The target is the FimV/HubP family polar landmark protein from Legionella.

Target sequence: MDFTPSAPTELPTQKEDQSKNLSSLKNKKALDTLLALARTYIGMEDIESALHSLNEVMEHGSKSQKEEAQSLIDEIKGKS

Starting nanobody, numbered sequentially along its chain: EVQLVESGGGLVQAGGSLRLSCVASGITVEDNIIAWYRQPPGNERDWVATIFKDVKVYADSVKGRFTVSRDNAKNTLYLQMNSLEPEDTATYYCWDMERPIWGQGTLVTVSS

Structure prediction before any mutation:
């Protein structure tokens, strides 16, 4: 998803629209940050914070982000 | 097949209390990560609380007013809602973090 002032759906052309890319990059980076935080929280045994972070990823993440989140969920449940 | 069935909703006055139930089949509530969500009319779904084993986590907007609990013998989760406000009006859902299947929900209407 691109950061855009107007368009909800966008097909990239040969040239990327810079303003639209910013929103998309922030959203993806935010979810990747949540995954990184979840890993840190698990390592600290702060399961409450880990669950909160993973919940956001399972709700809003891409397929690959959700797969990574599932792996962390498995660790929390003792399945990994 | 996994099913989570919400019940206990209704019309309640501001300041009142209500207890919602989430009856599970196909999974055990004790061994899974289950959340309560709510969707106010015309708005996006908001996270309310999560329970896993003895770990309970609440959204800031409901801390101190809502309590989640579990009855393993009945395979049921409860959401005890106290000091209800009109802003708590929503359809409430329980949701398995690993199997994001949404049920019908149970409507809670808080009148002033």
């Amino acid at each position: 998803m691109d950061f855009t002032p107007s368009a909800p759906t966008e097909l990239p052309t040969q040239k990327e629209d810079q303003s639209k890319n910013l929103s998309s990059l922030k959203n993806k980076k935010a979810l990747d940050t949540l995954l990184a935080l979840a890993r840190t929280y698990i390592g600290m045994e702060d399961i409450e914070s880990a669950l909160h972070s993973l919940n956001e990823v399972m709700e809003h993440g891409s397929k690959s982000q959700k797969e990574e989140a599932q792996s962390l969920i498995d660790e929390i449940k003792g399945k990994s | 097949e996994v099913q989570l069935v919400e019940s206990g909703g209704g019309l309640v006055q501001a300041g009142g209390s209500l207890r919602l139930s989430c009856v599970a089949s196909g999974i055990t509530v004790e061994d899974n990560i289950i959340a309560w969500y709510r969707q106010p009319p015309g708005n996006e779904r908001d996270w309310v609380a999560t329970i896993f084993k003895d770990v309970k986590v609440y959204a800031d907007s409901v801390k101190g007013r809502f309590t989640v609990s579990r009855d393993n013998a009945k395979n049921t989760l409860y959401l005890q809602m106290n000091s209800l406000e009109p802003e708590d009006t929503a359809t409430y859902y329980c949701w398995d973090m690993e199997r994001p299947i949404w049920g019908q929900g149970t409507l809670v209407t808080v009148s002033s």

All structures here are computed, and each effect comes from comparing predicted interfaces, not from measurement.

## Mutant 1: I33A/M97P

The binder's Ile33, in CDR1, rests on target Leu51 and Lys77, while its Met97, in CDR3, lies against target Asn55, Met58 and Ile73. I33A/M97P is predicted to be affinity-reducing, so the starting design stays. No reliable binding arrangement emerges. Lost hydrophobic bulk or a backbone constrained by proline could be responsible.

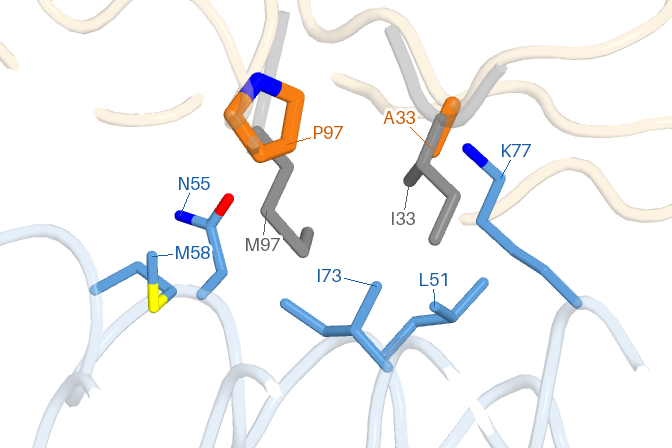
I33A/M97P laid onto the earlier pose, with old side chains gray, new ones orange, and target Leu51, Asn55, Met58, Ile73 and Lys77 blue. The close-ups each come from a single predicted structure, whose polar contacts are dashed; the description keeps to bonds found in a majority of the models.

## Mutant 2: I33F/W95R

The binder's Ile33 changes again, now with Trp95, a CDR3 residue that grazes target Asn55 and Met58. In the prediction, I33F/W95R amounts to a neutral change, and it is not kept. Phe33 meets target Leu51 and Ile73, while Arg95 finds no lasting partner. Phenylalanine may simply substitute one hydrophobic contact for another.

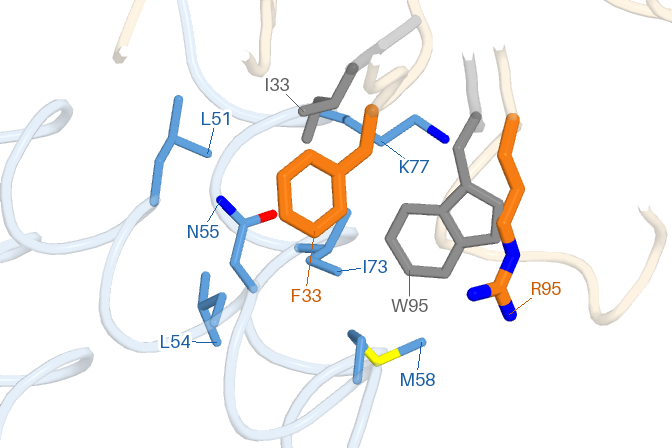
I33F/W95R with target Leu51, Asn55, Met58, Ile73 and Lys77.

## Mutant 3: I33Y/T50W

Aromatic rings replace the binder's Ile33, beside target Leu51 and Lys77, and its CDR2 residue Thr50, which just reaches target Asn55. As modeled, I33Y/T50W appears to impair binding and is dropped. The nanobody cannot be placed with confidence. Two larger side chains may crowd the interface, though neither is tested alone.

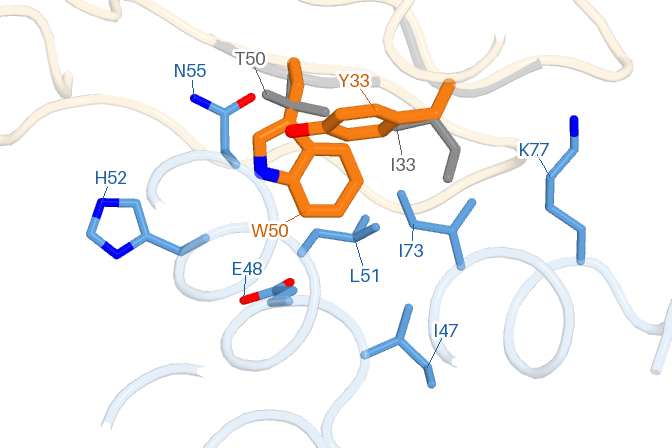
I33Y/T50W laid onto the earlier pose, near target Leu51, His52, Asn55 and Lys77.

## Mutant 4: W95S/E98N

In CDR3, Trp95 touches the target only lightly. The binder's Glu98 hydrogen-bonds to target Gln70, leans on Ile73 and forms a salt bridge with Lys77, but sits near the like charge of Asp74. With W95S/E98N, predicted binding moves neither up nor down, and the starting design stays.

Ser95 makes no steady contact. Asn98 remains against target Gln70 and Ile73 and hydrogen-bonds to Asp74, while binder Met97 trades target Met58 for Leu51 and Leu54. Relief from repulsion may offset the lost salt bridge.

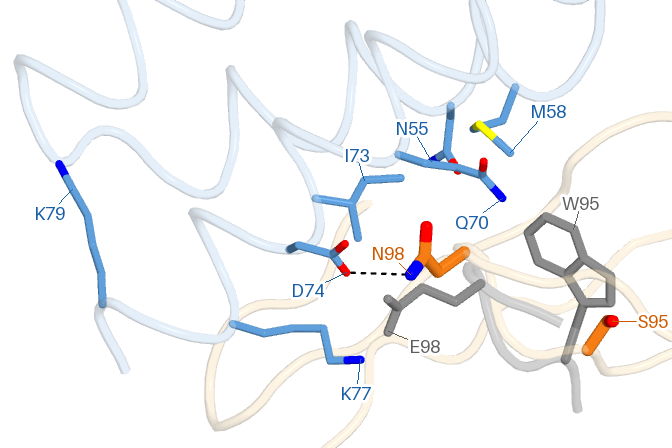
W95S/E98N with target Asn55, Met58, Gln70, Ile73, Asp74 and Lys77.

## Mutant 5: F52A/E98Y

The binder's Phe52, in CDR2, covers target Ile76 and Lys77, and its Glu98 pairs with the same lysine. If F52A/E98Y is made, the best design so far is expected to remain the better binder. The mutant's placement is uncertain, plausibly because both mutations remove support around target Lys77.

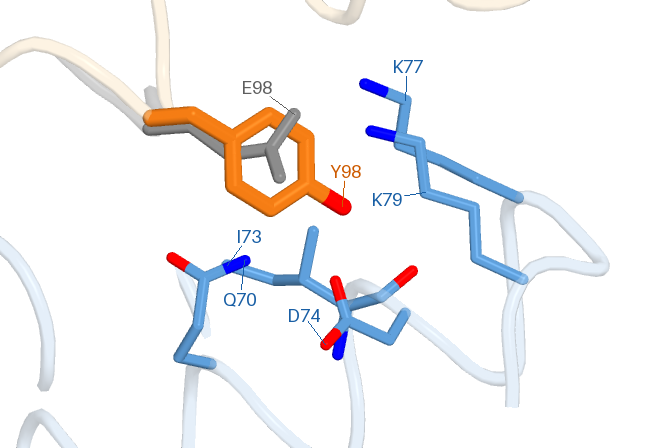
E98Y laid onto the earlier pose, near target Gln70, Ile73, Asp74 and Lys77.

## Mutant 6: W95L/M97S

Both CDR3 residues face target Asn55 and Met58, Trp95 loosely and Met97 closely, with the latter also reaching Ile73. The prediction classes W95L/M97S as affinity-reducing, and it is discarded. There is no dependable pose to inspect, but a small, polar serine probably cannot replace methionine's packing. The leucine may contribute too.

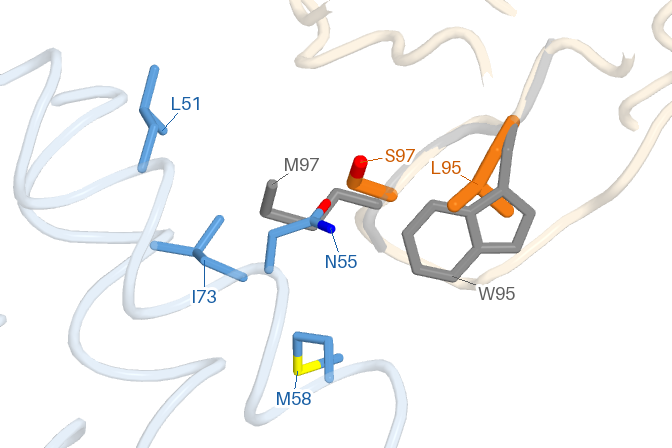
W95L/M97S laid onto the earlier pose, near target Leu51, Asn55, Met58 and Ile73.

## Mutant 7: F52L/W95F

Smaller hydrophobic residues replace the binder's Phe52, on target Ile76 and Lys77, and its Trp95, near target Asn55 and Met58. Overall, F52L/W95F is computed to be neutral and is not adopted.

The nanobody sits differently, however. Leu52 lies against target Tyr41, Ser49 and His52, with a backbone hydrogen bond to Tyr41, and Phe95 has no stable contact. The tie therefore says little about how leucine suits the original site.

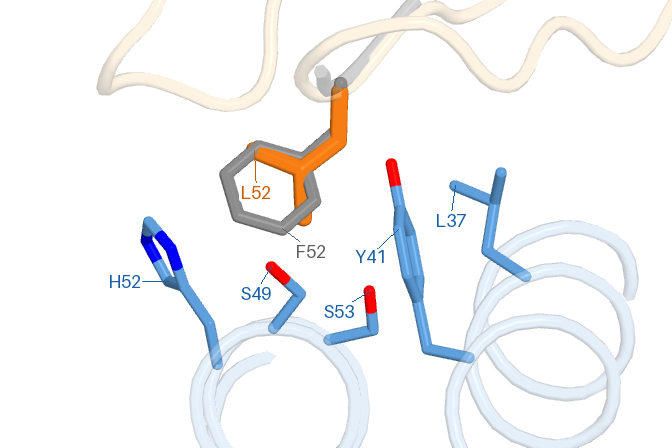
F52L with the old binder laid onto the new pose, near target Tyr41, Ser49 and His52.

## Mutant 8: M97F/E98D

The binder's Met97 and Glu98 together span target Asn55, Met58, Gln70, Ile73 and Lys77. Modeling M97F/E98D suggests that binding is unaffected, and the starting design stays. The pose shifts, bringing Phe97 onto target Ala30 and Leu34 and Asp98 near the like-charged target Glu56. New packing may compensate for the contacts given up.

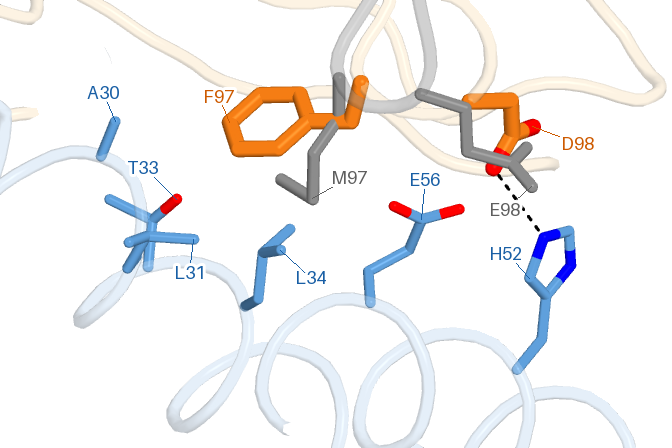
M97F/E98D with the old binder laid onto the new pose, near target Ala30, Leu34 and Glu56.

## Mutant 9: K53R/V57I

In CDR2, Lys53 has no consistent partner, and Val57 touches target Glu48. With K53R/V57I, predicted binding moves upward, and this becomes the best design so far.

Arg53 hydrogen-bonds to the backbone of target Lys77, and Ile57 keeps the Glu48 contact. Elsewhere, binder Trp95 gains packing against target Glu59 and binder Met97 against target Leu54, while binder Glu98 loses its packing on Lys77. Arginine's reach and isoleucine's extra carbon may both help seat the binder, but their shares cannot be separated.

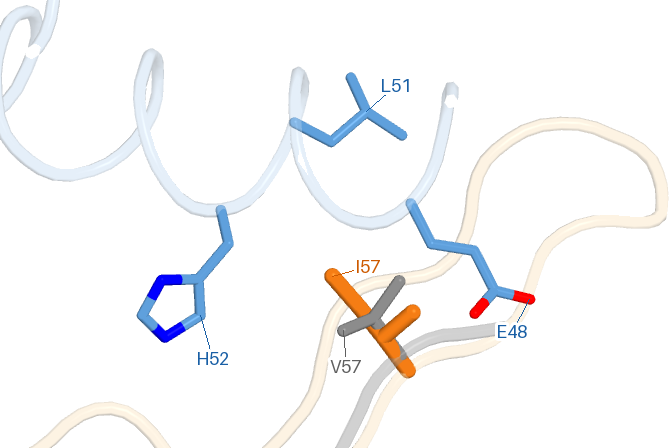
V57I with target Glu48, Leu51 and His52.

## Mutant 10: V55I/P100N

In the updated design, CDR2's Val55 only brushes target Glu48 and Leu51, and CDR3's Pro100 skims target Met58 and Lys66. If V55I/P100N is made, the best design so far is predicted to be outperformed by a wide margin. Both mutations are carried forward, alongside K53R/V57I.

Ile55 nestles against target Ile47, Glu48 and Leu51, while Asn100 makes no lasting contact. Binder Thr50 gains a hydrogen bond to target Asn55, although binder Asn32 loses its bond to Lys77 and binder Met97 leaves Leu54 and Ile73. Fuller coverage of a hydrophobic patch is a likely reason, but removing proline could also help by relaxing CDR3.

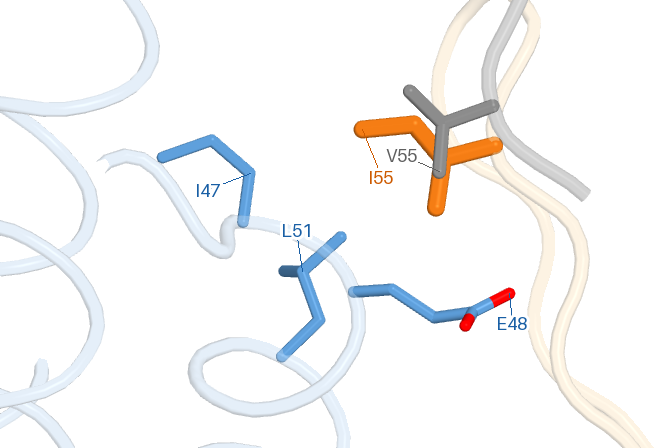
V55I with target Ile47, Glu48 and Leu51.

## Mutant 11: N32Y/R53H

The binder's Asn32, in CDR1, now scarcely reaches target Lys77, whose backbone accepts a hydrogen bond from binder Arg53. N32Y/R53H is predicted to be strongly affinity-reducing and is dropped.

Tyr32 remains peripheral, His53 loses the hydrogen bond, and binder Phe52 slips off target Ile76. The pair may loosen the hold on this end of the target helix, though the contacts do not show which mutation matters more.

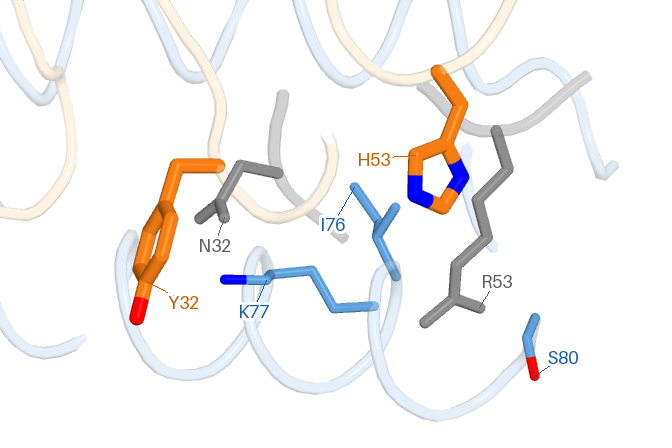
N32Y/R53H with target Ile76, Lys77 and Ser80.

## Mutant 12: N32D/E98D

Aspartate replaces both the binder's Asn32, at the edge of target Lys77, and its Glu98, which engages target Gln70, Ile73 and Lys77. In the prediction, N32D/E98D is a large setback, and it is not kept.

Both aspartates form salt bridges with Lys77, but the shorter Asp98 lacks glutamate's contacts with Gln70 and Ile73. Extra charge pairing on one lysine seems a poor exchange for that hydrogen bonding and packing.

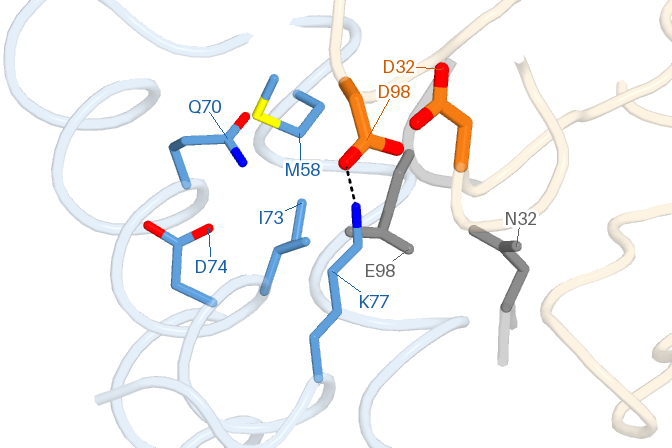
N32D/E98D with target Gln70, Ile73, Asp74 and Lys77.

## Mutant 13: F52I/I57F

Two CDR2 residues swap identities: Phe52, now against target Leu51, Ile76 and Lys77, and Ile57, against target Glu48, Leu51 and His52. As modeled, F52I/I57F appears to impair binding severely and is discarded. No trustworthy pose results. Since both positions stay hydrophobic, side-chain shape probably matters at one or both.

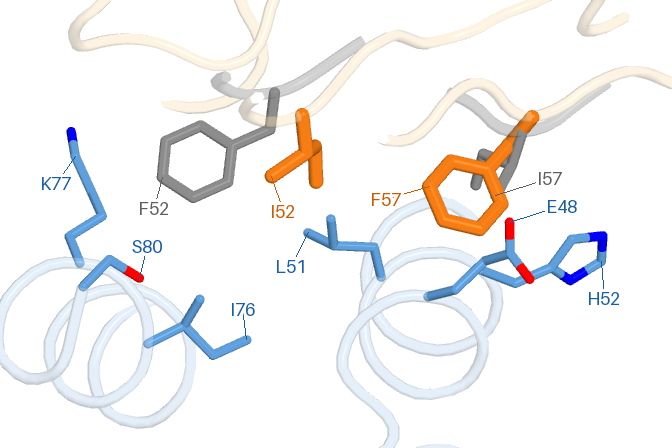
F52I/I57F laid onto the earlier pose, near target Glu48, Leu51, His52, Ile76 and Lys77.

## Mutant 14: F52Y/R53H

The binder's Phe52, on target Leu51, Ile76 and Lys77, gains a hydroxyl, while its Arg53, bonded to the Lys77 backbone, becomes histidine. With F52Y/R53H, predicted binding stays about level, and the best design so far is retained.

Tyr52 preserves the ring's contacts, His53 has no steady partner, and binder Ile33 picks up target Lys77. The arginine's hydrogen bond thus looks dispensable here. This hints that N32Y contributes to the loss in mutant 11, unless Tyr52 is compensating for histidine.

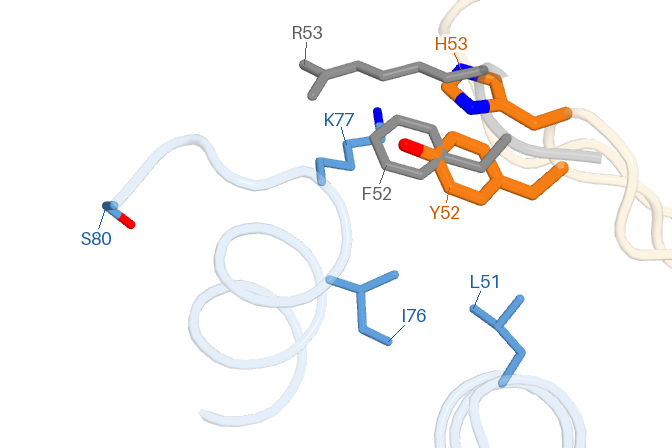
F52Y/R53H with target Leu51, Ile76, Lys77 and Ser80.

## Mutant 15: T50R/R53S

The binder's Thr50 hydrogen-bonds to target Asn55, and its Arg53 to the backbone of target Lys77. If T50R/R53S is made, the best design so far is expected to remain much the better binder. The mutant finds no convincing placement. Because position 53 can tolerate losing its bond, a long, charged residue crowding position 50 is the likelier cause, though it is not isolated.

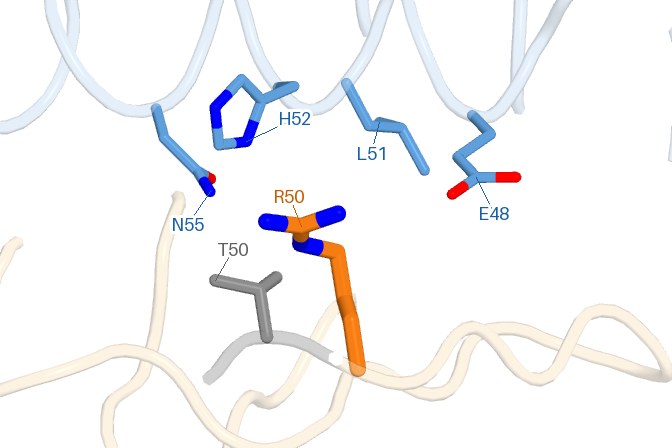
T50R with target Glu48, Leu51, His52 and Asn55.

## Mutant 16: I57H/E98M

The binder's Ile57 contacts target Glu48, Leu51 and His52, while its Glu98 links target Gln70, Ile73 and Lys77. The prediction marks I57H/E98M as sharply affinity-reducing, and it is set aside. The pose is too uncertain to give contacts. Histidine may fit the packing site poorly, and methionine cannot form glutamate's salt bridge.

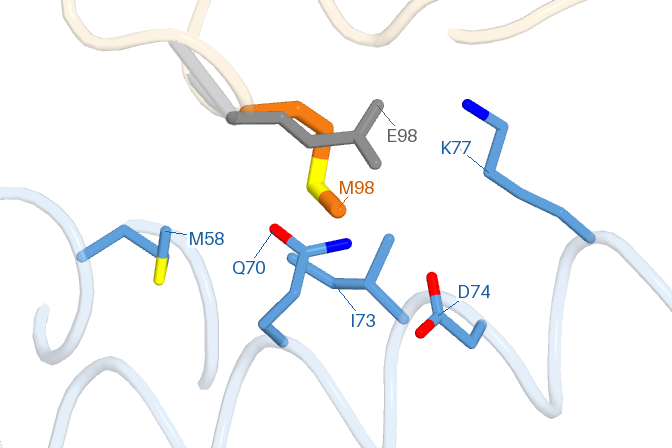
E98M laid onto the earlier pose, near target Gln70, Ile73, Asp74 and Lys77.

## Mutant 17: A35G/W95Y

The binder's Ala35, in CDR1, lightly touches target Asn55, and its Trp95 now rests on target Met58 and Glu59. Overall, A35G/W95Y is computed to be a major setback and is not adopted.

Gly35 has no stable contact, and Tyr95 only grazes Met58. The binder's framework Tyr37 loses its hydrogen bonds to target Asn55 and Glu59, and its Phe52 leaves target Leu51, although its Met97 regains target Ile73. The smaller residues may withdraw support from neighboring contacts.

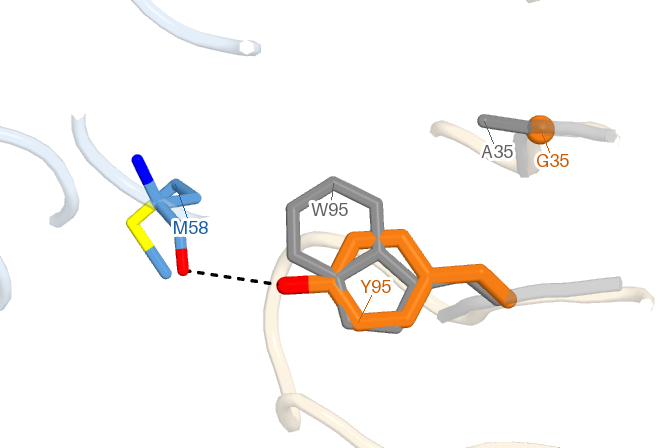
A35G/W95Y with the old binder laid onto the new pose, near target Met58.

## What this target wants from a binder

The best design overall is mutant 10, which carries K53R/V55I/V57I/P100N. It is predicted to bind far better than the starting nanobody, with moderate confidence in the modeled interface.

Final sequence: EVQLVESGGGLVQAGGSLRLSCVASGITVEDNIIAWYRQPPGNERDWVATIFRDIKIYADSVKGRFTVSRDNAKNTLYLQMNSLEPEDTATYYCWDMERNIWGQGTLVTVSS

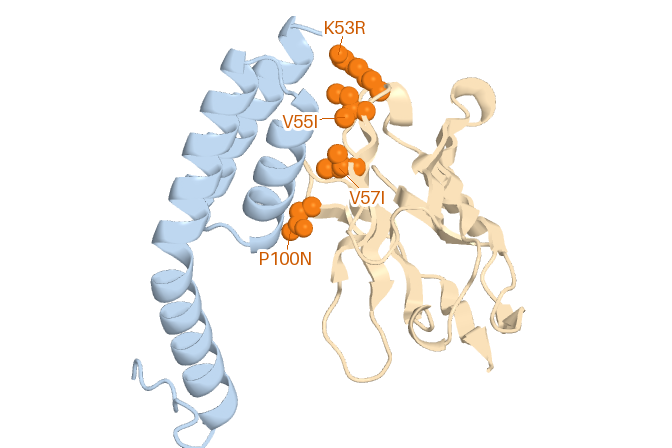
The whole final complex, with the target pale blue, the binder pale orange and side chains that differ from the start as orange spheres.

The predictions favor closely fitted hydrophobic packing on the target's helices. In the binder, that means isoleucines at 55 and 57 over target Ile47, Glu48, Leu51 and His52, and phenylalanine or tyrosine at 52 across target Leu51, Ile76 and Lys77. Binder Ile33 extends this surface to target Ile73, while Trp95 and Met97 cover target Met58.

They also favor polar groups with the reach to meet their partners. Binder Tyr37, Trp47 and Thr50 hydrogen-bond to target Asn55, with Tyr37 also engaging Glu59, and binder Glu98 bridges target Gln70 and Lys77. The binder's Arg53 and Asn100 arrive in favorable pairs, but neither is shown to be essential.

Changes to avoid, on these predictions, include bulky residues at binder position 50, alanine at 33 or 52, proline or serine at 97, rings at 57, tyrosine or aspartate at 32, and shrinking 35 and 95 together. Methionine or tyrosine at 98 also fares poorly, as does aspartate in the final design. Because every mutation is tested with a partner, these preferences for individual positions remain inferences.